# Antibody Fv designs against a bacterial YCII-related domain-containing protein

The target, a YCII-related domain-containing protein (residues written without a prefix): MFIIDLKYIVPLEQLDEHMAAHVKYLDKYYKADVFIMSGRKVPRTGGIILAQADSKEILEKIIADDPFHQHKLAKFTITEFIASQSHPDLKGLIR

The starting Fv (heavy chain H: and light chain L:, each numbered sequentially): VH: QVQLVQSGAEVKKPGSSVKVSCKASGYNILDDFIHWVRQAPGQGLEWIGWILLENGLIEYNEKFKGKATITADESTNTAYMELSSLRSEDTAVYYCAREDDETWLDYWGQGTLVTVSS VL: DIQMTQSPSTLSASVGDRVTITCRSSQSFLSSNGNNYLEWYQQKPGKAPKLLIYKASNLQSGVPARFSGSGSGTEFTLTISSLQPDDFATYYCFQGSIRRRTFGQGTKVEVK

Co-folded model of the target and the binder:
């Protein structure tokens, strides 16, 4: 399991210009069963993505496909963890 | 123009295997999902699985885990589906299809009839 | 898994009739952007399926305007306003929004 932390490094107006493409990117990887949950930070300084992948290397390629990465709009940090516990309603989504 | 061309019809004996090809032209198969769908005689459409080659991601319908193996080759722009341990119930037309960036199957191969008989 | 159930399974109709086909899902299937990627496909014997409707209500390019789609949540409809000879075929709904894409069992529209 992985946490992808996005720290925005440009004004929000530039992020908003690429938001539609970013949402399509997120949808692709939800459909691929990689992304489980995502959202904006409060305050809106970045975003967080909860992901599952077979390796960090696979996830790094997936991150490279993000318009926010391609246009250098955010810094990406990956934290790997072992999902030892979860809410029962999430059990079917986690591998 | 996008096109998916599948390999020709196959007649197989029970217990053997078959590998169906799906050659794409007009786009790069790295970028989009390629789906496999089957239709047994007189039956509806059944989703088998997809591959997203750029990341090496594959998902199968649970029914086809251990039966179907989906692969692809970037250098030939071709997707493949192999069926193992063939049985008469595996007799069907097998389609490949591309998932568009708006999430629908817009281009389909012509289908490959696989017949399993003794 | 999401199950897609079409009704009716078979429909007998005449040229000029208004035809309505229903697709129900066992649960709602929203994409990450809040859309229902519910598609309708037409299939004629010996041919690959052809896309008619995407995102529940959008007409694919080159599809006649007599076809329309509607619905949201768990219930969706395909309507043919005035059936033509070319429209005798089998119709499938398909959920393409979330993991484990799913077809409905199909609706055959045949000559009365």
């Amino acid at each position: 399991m992985f946490i992808i932390d996005l720290k925005y490094i440009v004004p929000l107006e530039q992020l908003d210009e690429h938001m539609a493409a970013h949402v399509k990117y997120l949808d692709k990887y939800y459909k691929a069963d990689v992304f489980i949950m995502s959202g904006r930070k409060v305050p809106r300084t970045g975003g967080i993505i909860l992901a599952q992948a077979d390796s960090k290397e696979i996830l790094e390629k997936i991150i490279a496909d993000d318009p926010f990465h391609q246009h250098k709009l955010a810094k990406f940090t990956i934290t790997e963890f072992i999902a030892s516990q979860s809410h029962p309603d999430l059990k079917g989504l986690i591998r | 123009q996008v096109q998916l061309v599948q390999s020709g019809a196959e007649v197989k004996k029970p217990g053997s295997s078959v590998k169906v090809s799906c050659k794409a032209s007009g786009y790069n198969i790295l970028d989009d999902f390629i789906h496999w769908v089957r239709q047994a005689p007189g039956q509806g459409l059944e989703w088998i699985g997809w591959i997203l080659l750029e990341n090496g991601l594959i998902e199968y319908n649970e029914k086809f885990k251990g039966k179907a193996t989906i692969t692809a080759d970037e250098s030939t722009n071709t997707a493949y589906m192999e069926l193992s341990s063939l049985r008469s119930e595996d007799t069907a037309v097998y389609y490949c299809a591309r998932e568009d960036d708006e999430t629908w199957l817009d281009y389909w191969g012509q289908g490959t009839l696989v017949t399993v008989s003794s | 898994d999401i199950q897609m159930t079409q009704s009716p399974s078979t429909l007998s109709a005449s040229v000029g009739d208004r035809v309505t086909i229903t697709c129900r899902s066992s649960q709602s299937f929203l994409s990450s952007n809040g859309n229902n990627y519910l598609e309708w496909y037409q299939q004629k014997p010996g041919k690959a399926p052809k896309l008619l409707i995407y995102k529940a209500s959008n007409l694919q390019s080159g599809v006649p305007a007599r076809f329309s789609g509607s619905g949201s949540g768990t219930e969706f409809t395909l309507t043919i306003s005035s059936l033509q000879p070319d429209d005798f075929a089998t119709y499938y709904c398909f959920q393409g929004s979330i993991r484990r894409r799913t077809f409905g069992q199909g609706t055959k529209v045949e000559v009365k």

All structures and effects on binding described here were computed, and none was measured.

## The light-chain loops and CDR-H3

With L:p.Asn35Tyr applied, predicted binding was essentially unchanged. Neither side chain at this CDR-L1 position held a steady target contact. Elsewhere, H:Glu99 lost its salt bridge to Lys31 while L:Tyr37 settled against that lysine. The starting design remained the template, the best design so far and the basis for further swaps.

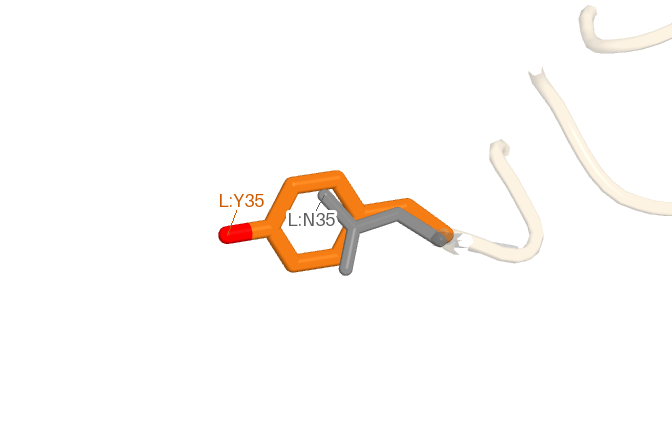
L:p.Asn35Tyr with the old side chain in gray and the new in orange; target residues, blue in the close-ups, are too distant to appear here. Here and below, any dashes link polar atoms that lie close in one sampled model; the text goes by what most predictions agree on, which may be fewer bonds.

The next candidate carried L:p.Asn33Arg, which made little difference to predicted binding. The asparagine had only grazed Val23 and Asp27, whereas arginine lay against Val23 and formed a salt bridge with Asp27. L:Ser32 lost contact with Tyr30, possibly offsetting the gain, and the swap was not kept.

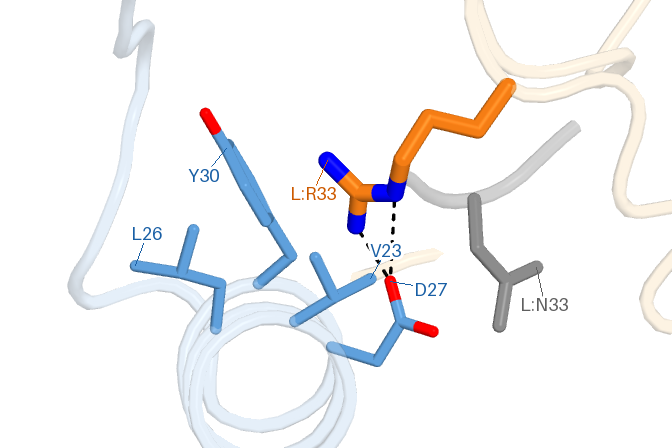
L:p.Asn33Arg beside Val23, Leu26, Asp27 and Tyr30.

H:p.Thr103Glu with L:p.Arg101Leu, against the template: a large predicted advantage to the template. Both original residues, in CDR-H3 and CDR-L3 respectively, had rested on Lys31, and the arginine also hydrogen-bonded to its backbone. The candidate could not be placed reliably on the target. Leucine's side chain cannot supply that bond, but either swap could have been responsible.

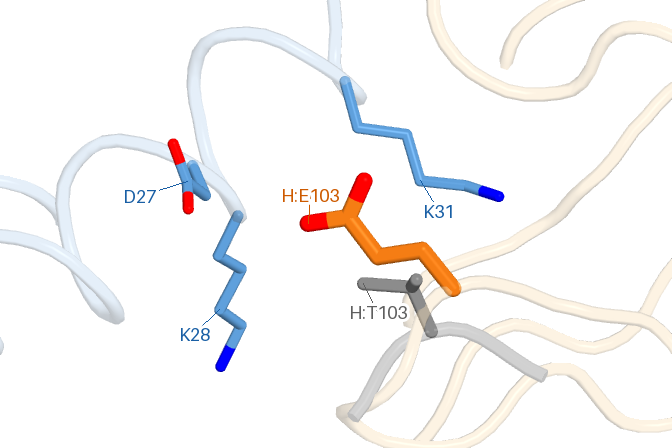
H:p.Thr103Glu near Asp27, Lys28 and Lys31.

## CDR-H2 beside Tyr29 and Ile62

Predicted binding improved after H:p.Asn55Val. Asparagine had hydrogen-bonded to Tyr29 and touched Ile62. Valine gave up the bond but nestled against Tyr29, Lys61 and Ile62, suggesting that this largely nonpolar patch between two helices preferred a hydrophobic partner. H:Trp104 also replaced H:Thr103 against Lys31. This candidate became the template.

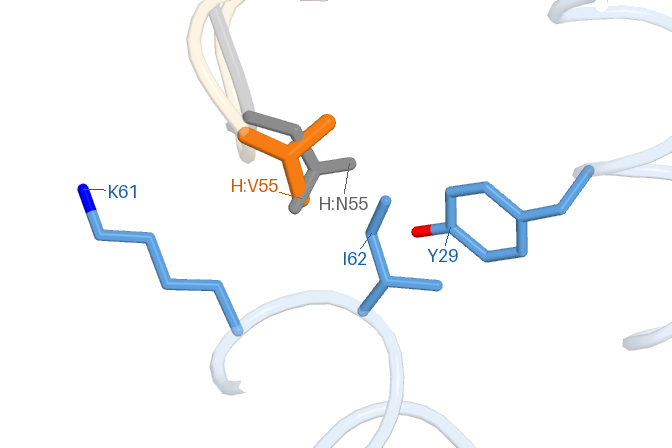
H:p.Asn55Val with Tyr29, Lys61 and Ile62.

When H:p.Val55Asp was applied, the modelled interaction weakened. Aspartate restored a hydrogen bond to Tyr29 and still touched Ile62, but it lost Lys61 and brought a negative charge close to Asp65. Repulsion and the cost of burying a carboxylate probably outweighed the bond, so valine stayed.

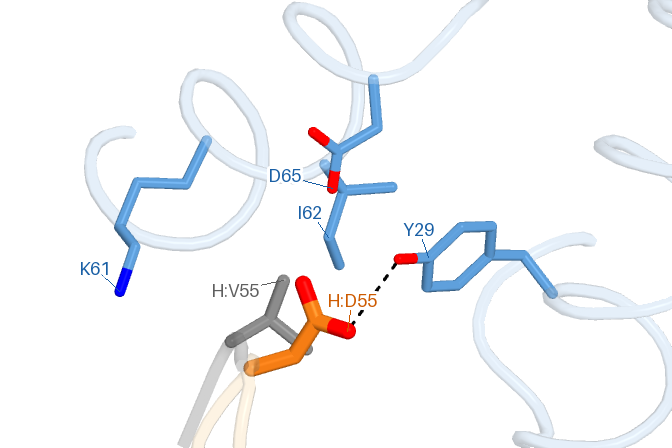
H:p.Val55Asp among Tyr29, Lys61, Ile62 and Asp65.

## Along the target from Val23 to Asp33

Then came L:p.Tyr37Glu, which left predicted binding about level. In the template, this CDR-L1 tyrosine hydrogen-bonded to Asp27 and lay against Asp27 and Lys31. Glutamate made no lasting contact, but L:Ser32 picked up a hydrogen bond to Asp27, perhaps compensating. The template kept its tyrosine.

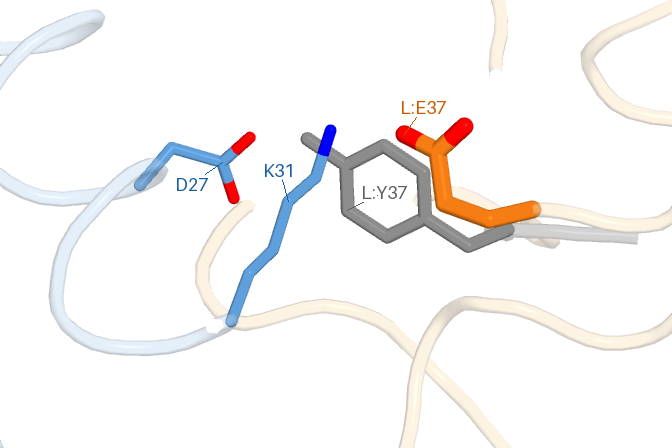
L:p.Tyr37Glu near Asp27 and Lys31.

L:p.Asn33Tyr against the template was a predicted tie. The ring covered Val23, Leu26 and Asp27, much more of the helix than asparagine had reached. As with arginine, extra contact here brought no clear benefit, and the swap was set aside.

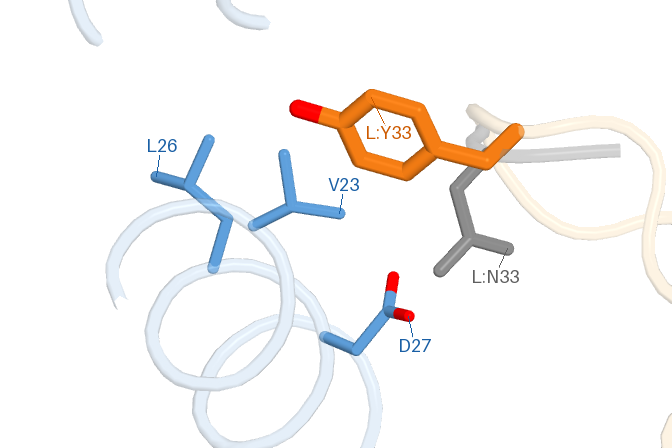
L:p.Asn33Tyr beside Val23, Leu26 and Asp27.

Computed binding deteriorated after H:p.Phe33Met together with L:p.Tyr37Thr. The CDR-H1 phenylalanine had spanned Lys28, Lys31 and Ala32, while methionine reached only Ala32. Threonine lost the tyrosine's contacts, with L:Ser32 again bonding to Asp27. Since losing that tyrosine had been tolerated before, the heavy-chain swap was the likelier cause, though it was not tested alone.

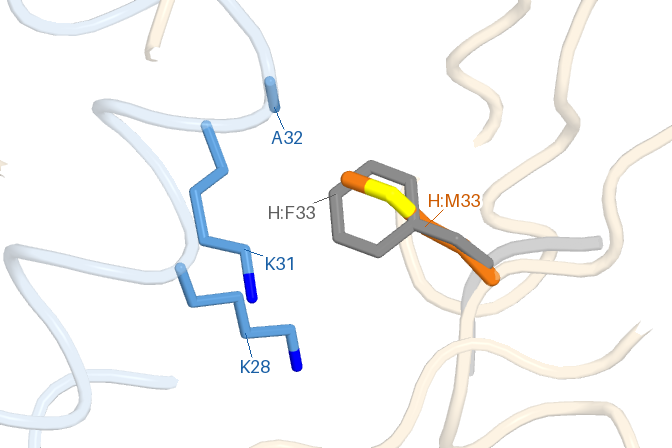
H:p.Phe33Met with Lys28, Lys31 and Ala32.

With L:p.Arg99Phe in place, the predicted hold on the target stayed much the same. Both residues leaned on Leu93 from CDR-L3. Phenylalanine added a backbone hydrogen bond to Asp33, which needs no particular side chain, while L:Ser32 slipped off Tyr30. The template was unchanged.

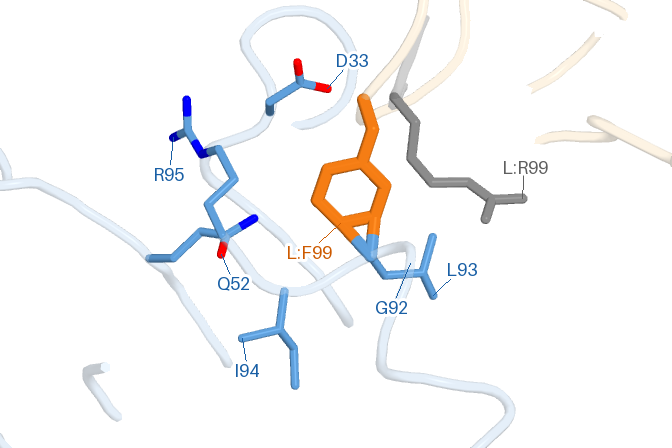
L:p.Arg99Phe near Asp33, Gly92, Leu93 and Arg95.

## The heavy chain around Lys28 and Tyr29

The next swap, H:p.Leu52Arg, hurt predicted binding severely. This CDR-H2 leucine had sat against Lys28 and Tyr29, and with arginine no dependable binding arrangement emerged. A long, positively charged side chain plausibly fitted poorly in a nonpolar contact next to a lysine.

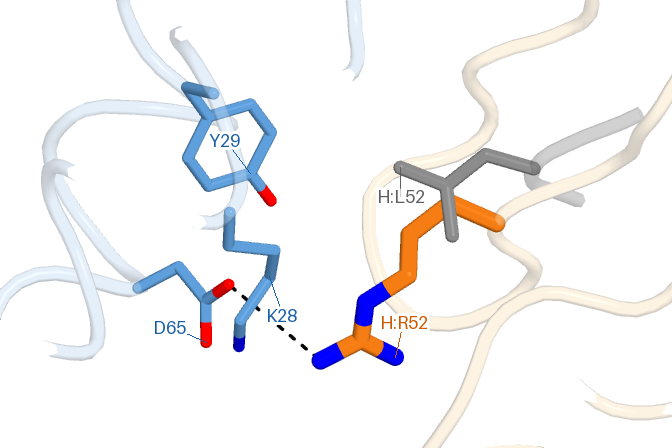
H:p.Leu52Arg with Lys28, Tyr29 and Asp65.

H:p.Phe33Ile against the template: the prediction favored the template by a wide margin. Where the ring had covered Lys28, Lys31 and Ala32, isoleucine merely brushed Ala32. Hydrophobicity alone was apparently not enough, and the reach and flat face of phenylalanine seemed to matter.

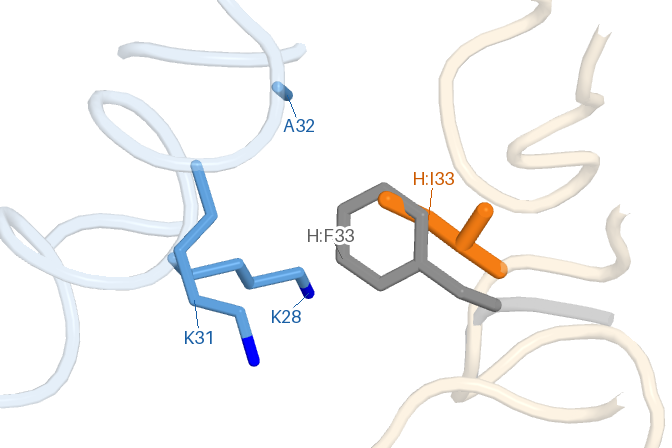
H:p.Phe33Ile beside Lys28, Lys31 and Ala32.

Predicted binding declined after H:p.Val55Phe. Phenylalanine touched the same residues as valine, namely Tyr29, Lys61 and Ile62, but H:Leu52 came away from Lys28 and L:Ser32 from Tyr30. The larger ring may have displaced its neighbors. Together with the polar variants, this pointed to a site suited to a small hydrophobic residue.

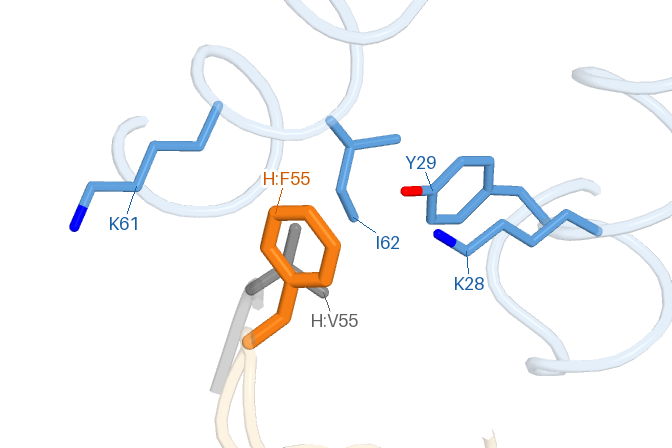
H:p.Val55Phe among Lys28, Tyr29, Lys61 and Ile62.

When H:p.Leu52Tyr and H:p.Leu57Phe were applied together, modelled binding weakened. Tyrosine hydrogen-bonded to Lys28 but lost Tyr29. Phenylalanine lay against Tyr29, Val34, Ile58 and Ile62, where leucine had made only glancing contacts. However, the Fv shifted on the target, separating H:Phe33 from Ala32 and breaking the salt bridge between H:Glu54 and Lys28. The two rings may have been too bulky, though their effects could not be separated.

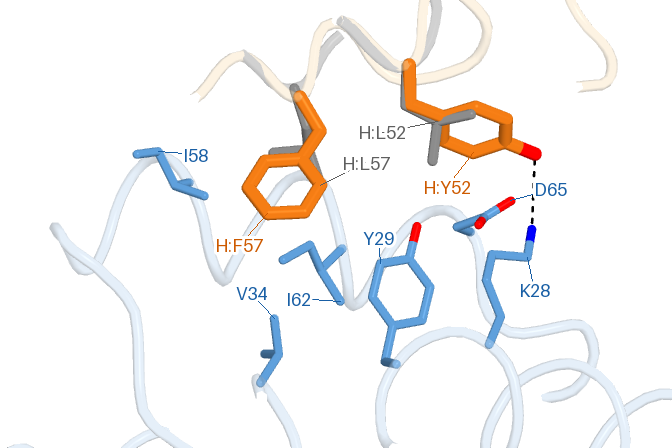
H:p.Leu57Phe and H:p.Leu52Tyr with Lys28, Tyr29, Val34, Ile58 and Ile62, the old binder laid onto the new pose.

Another candidate paired H:p.Leu52Ser with H:p.Asp100Gln, and predicted binding suffered greatly. Serine lost the leucine's hold on Lys28 and Tyr29, and glutamine lost the aspartate's faint CDR-H3 contact with Lys31. New hydrogen bonds from H:Thr103 and L:Asn35 did not rescue it. The missing leucine was the more plausible cause, although neither swap was isolated.

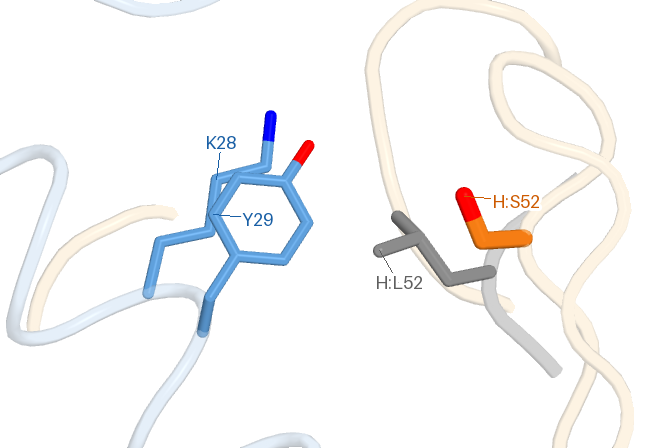
H:p.Leu52Ser near Lys28 and Tyr29.

H:p.Leu52Asp with L:p.Tyr37Arg, against the template: the template was far ahead in predicted binding. Charged residues replaced the leucine on Lys28 and Tyr29 and the tyrosine on Asp27 and Lys31, and the complex could not be modelled with confidence. Each had an opposite charge nearby, but that apparently did not make up for the lost packing.

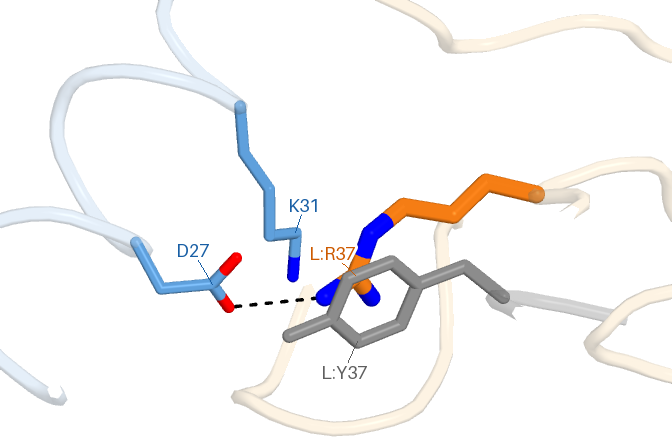
L:p.Tyr37Arg beside Asp27 and Lys31.

Computed binding fell after H:p.Phe33Leu. Leucine kept no steady contact with Lys28, Lys31 or Ala32, and H:Leu52 also lost Lys28, again suggesting a need for the ring. The contacts did not explain why isoleucine had cost more. H:p.Asn55Val was still the only swap in the template.

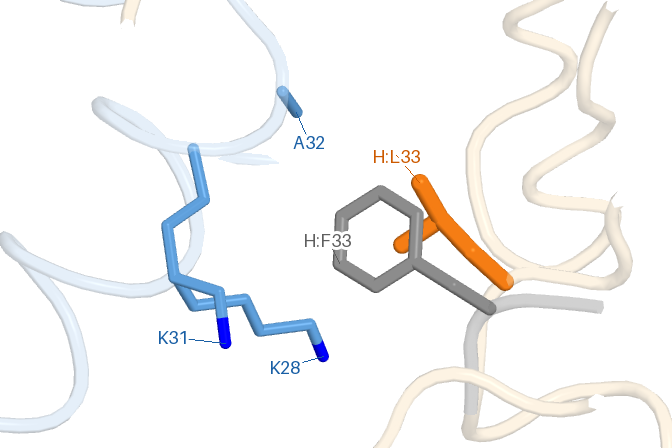
H:p.Phe33Leu with Lys28, Lys31 and Ala32.

## The loops facing Asp27 and Asp65

With L:p.Asn33Pro and L:p.Tyr37Phe applied, predicted binding held roughly steady. Proline gave up the asparagine's slight contacts, and phenylalanine stayed on Lys31 but, lacking the hydroxyl, no longer bonded to Asp27. That bond appeared dispensable. Neither swap was carried forward.

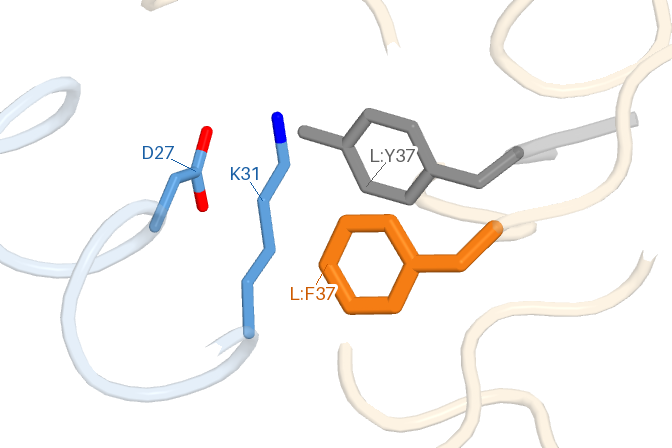
L:p.Tyr37Phe near Asp27 and Lys31.

The following candidate combined H:p.Glu54Lys with L:p.Asn33Arg, which helped predicted binding. The CDR-H2 glutamate had paired with Lys28 but sat close to the like-charged Asp65. Lysine instead lay against Asp65 and formed a salt bridge with it. Arginine, replacing a barely engaged asparagine, rested on Val23 and bridged to Asp27, and H:Asp31 regained a backbone hydrogen bond to Lys28. The arginine alone had been neutral on the earlier template, which hinted at the charge reversal, but lysine was never tested alone. Both swaps entered the template.

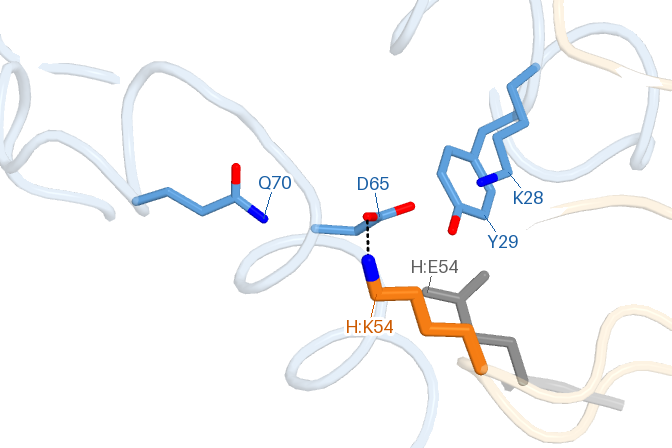
H:p.Glu54Lys among Lys28, Tyr29, Asp65 and Gln70.

## The whole interface

The best design carried H:p.Glu54Lys, H:p.Asn55Val and L:p.Asn33Arg: VH: QVQLVQSGAEVKKPGSSVKVSCKASGYNILDDFIHWVRQAPGQGLEWIGWILLKVGLIEYNEKFKGKATITADESTNTAYMELSSLRSEDTAVYYCAREDDETWLDYWGQGTLVTVSS VL: DIQMTQSPSTLSASVGDRVTITCRSSQSFLSSRGNNYLEWYQQKPGKAPKLLIYKASNLQSGVPARFSGSGSGTEFTLTISSLQPDDFATYYCFQGSIRRRTFGQGTKVEVK

Its predicted binding was far better than that of the starting Fv, although confidence in the modelled interface was only moderate.

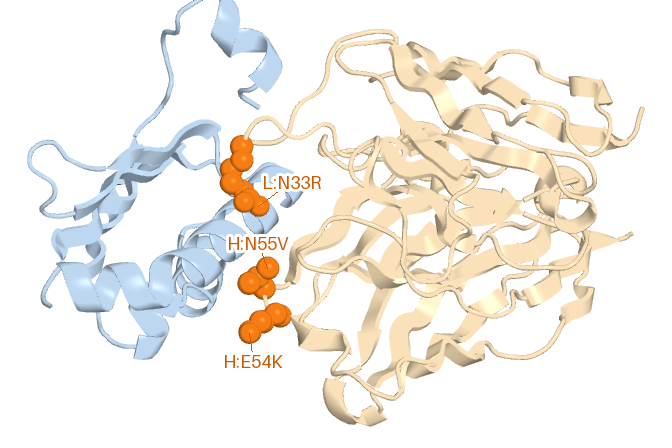
The final complex, with the target in pale blue, the binder in pale orange and the changed side chains as orange spheres.

The predictions favored a closely fitted, nonpolar heavy-chain core on Lys28, Tyr29, Ala32 and Ile62. That meant an aromatic ring at H:Phe33, a medium aliphatic side chain at H:Leu52 and a small hydrophobic one at H:Val55.

Around that core, they favored complementary charges: H:Lys54 facing Asp65 and L:Arg33 facing Asp27, which helped as a pair. The final model also had salt bridges from H:Glu99 to Lys31, H:Glu102 to Lys24 and L:Arg99 to Asp33. L:Arg101 bonded to the Lys31 backbone and seemed worth keeping, although it was only changed alongside H:Thr103. Light-chain positions 33, 35, 37 and 99 tolerated substitution, but no single swap there gave a clear gain.

The predictions argued against aliphatic replacements for H:Phe33, charged, small polar or bulky residues in place of H:Leu52, and a large ring or a negative charge in place of H:Val55. Added contacts offered little when the core lost its fit.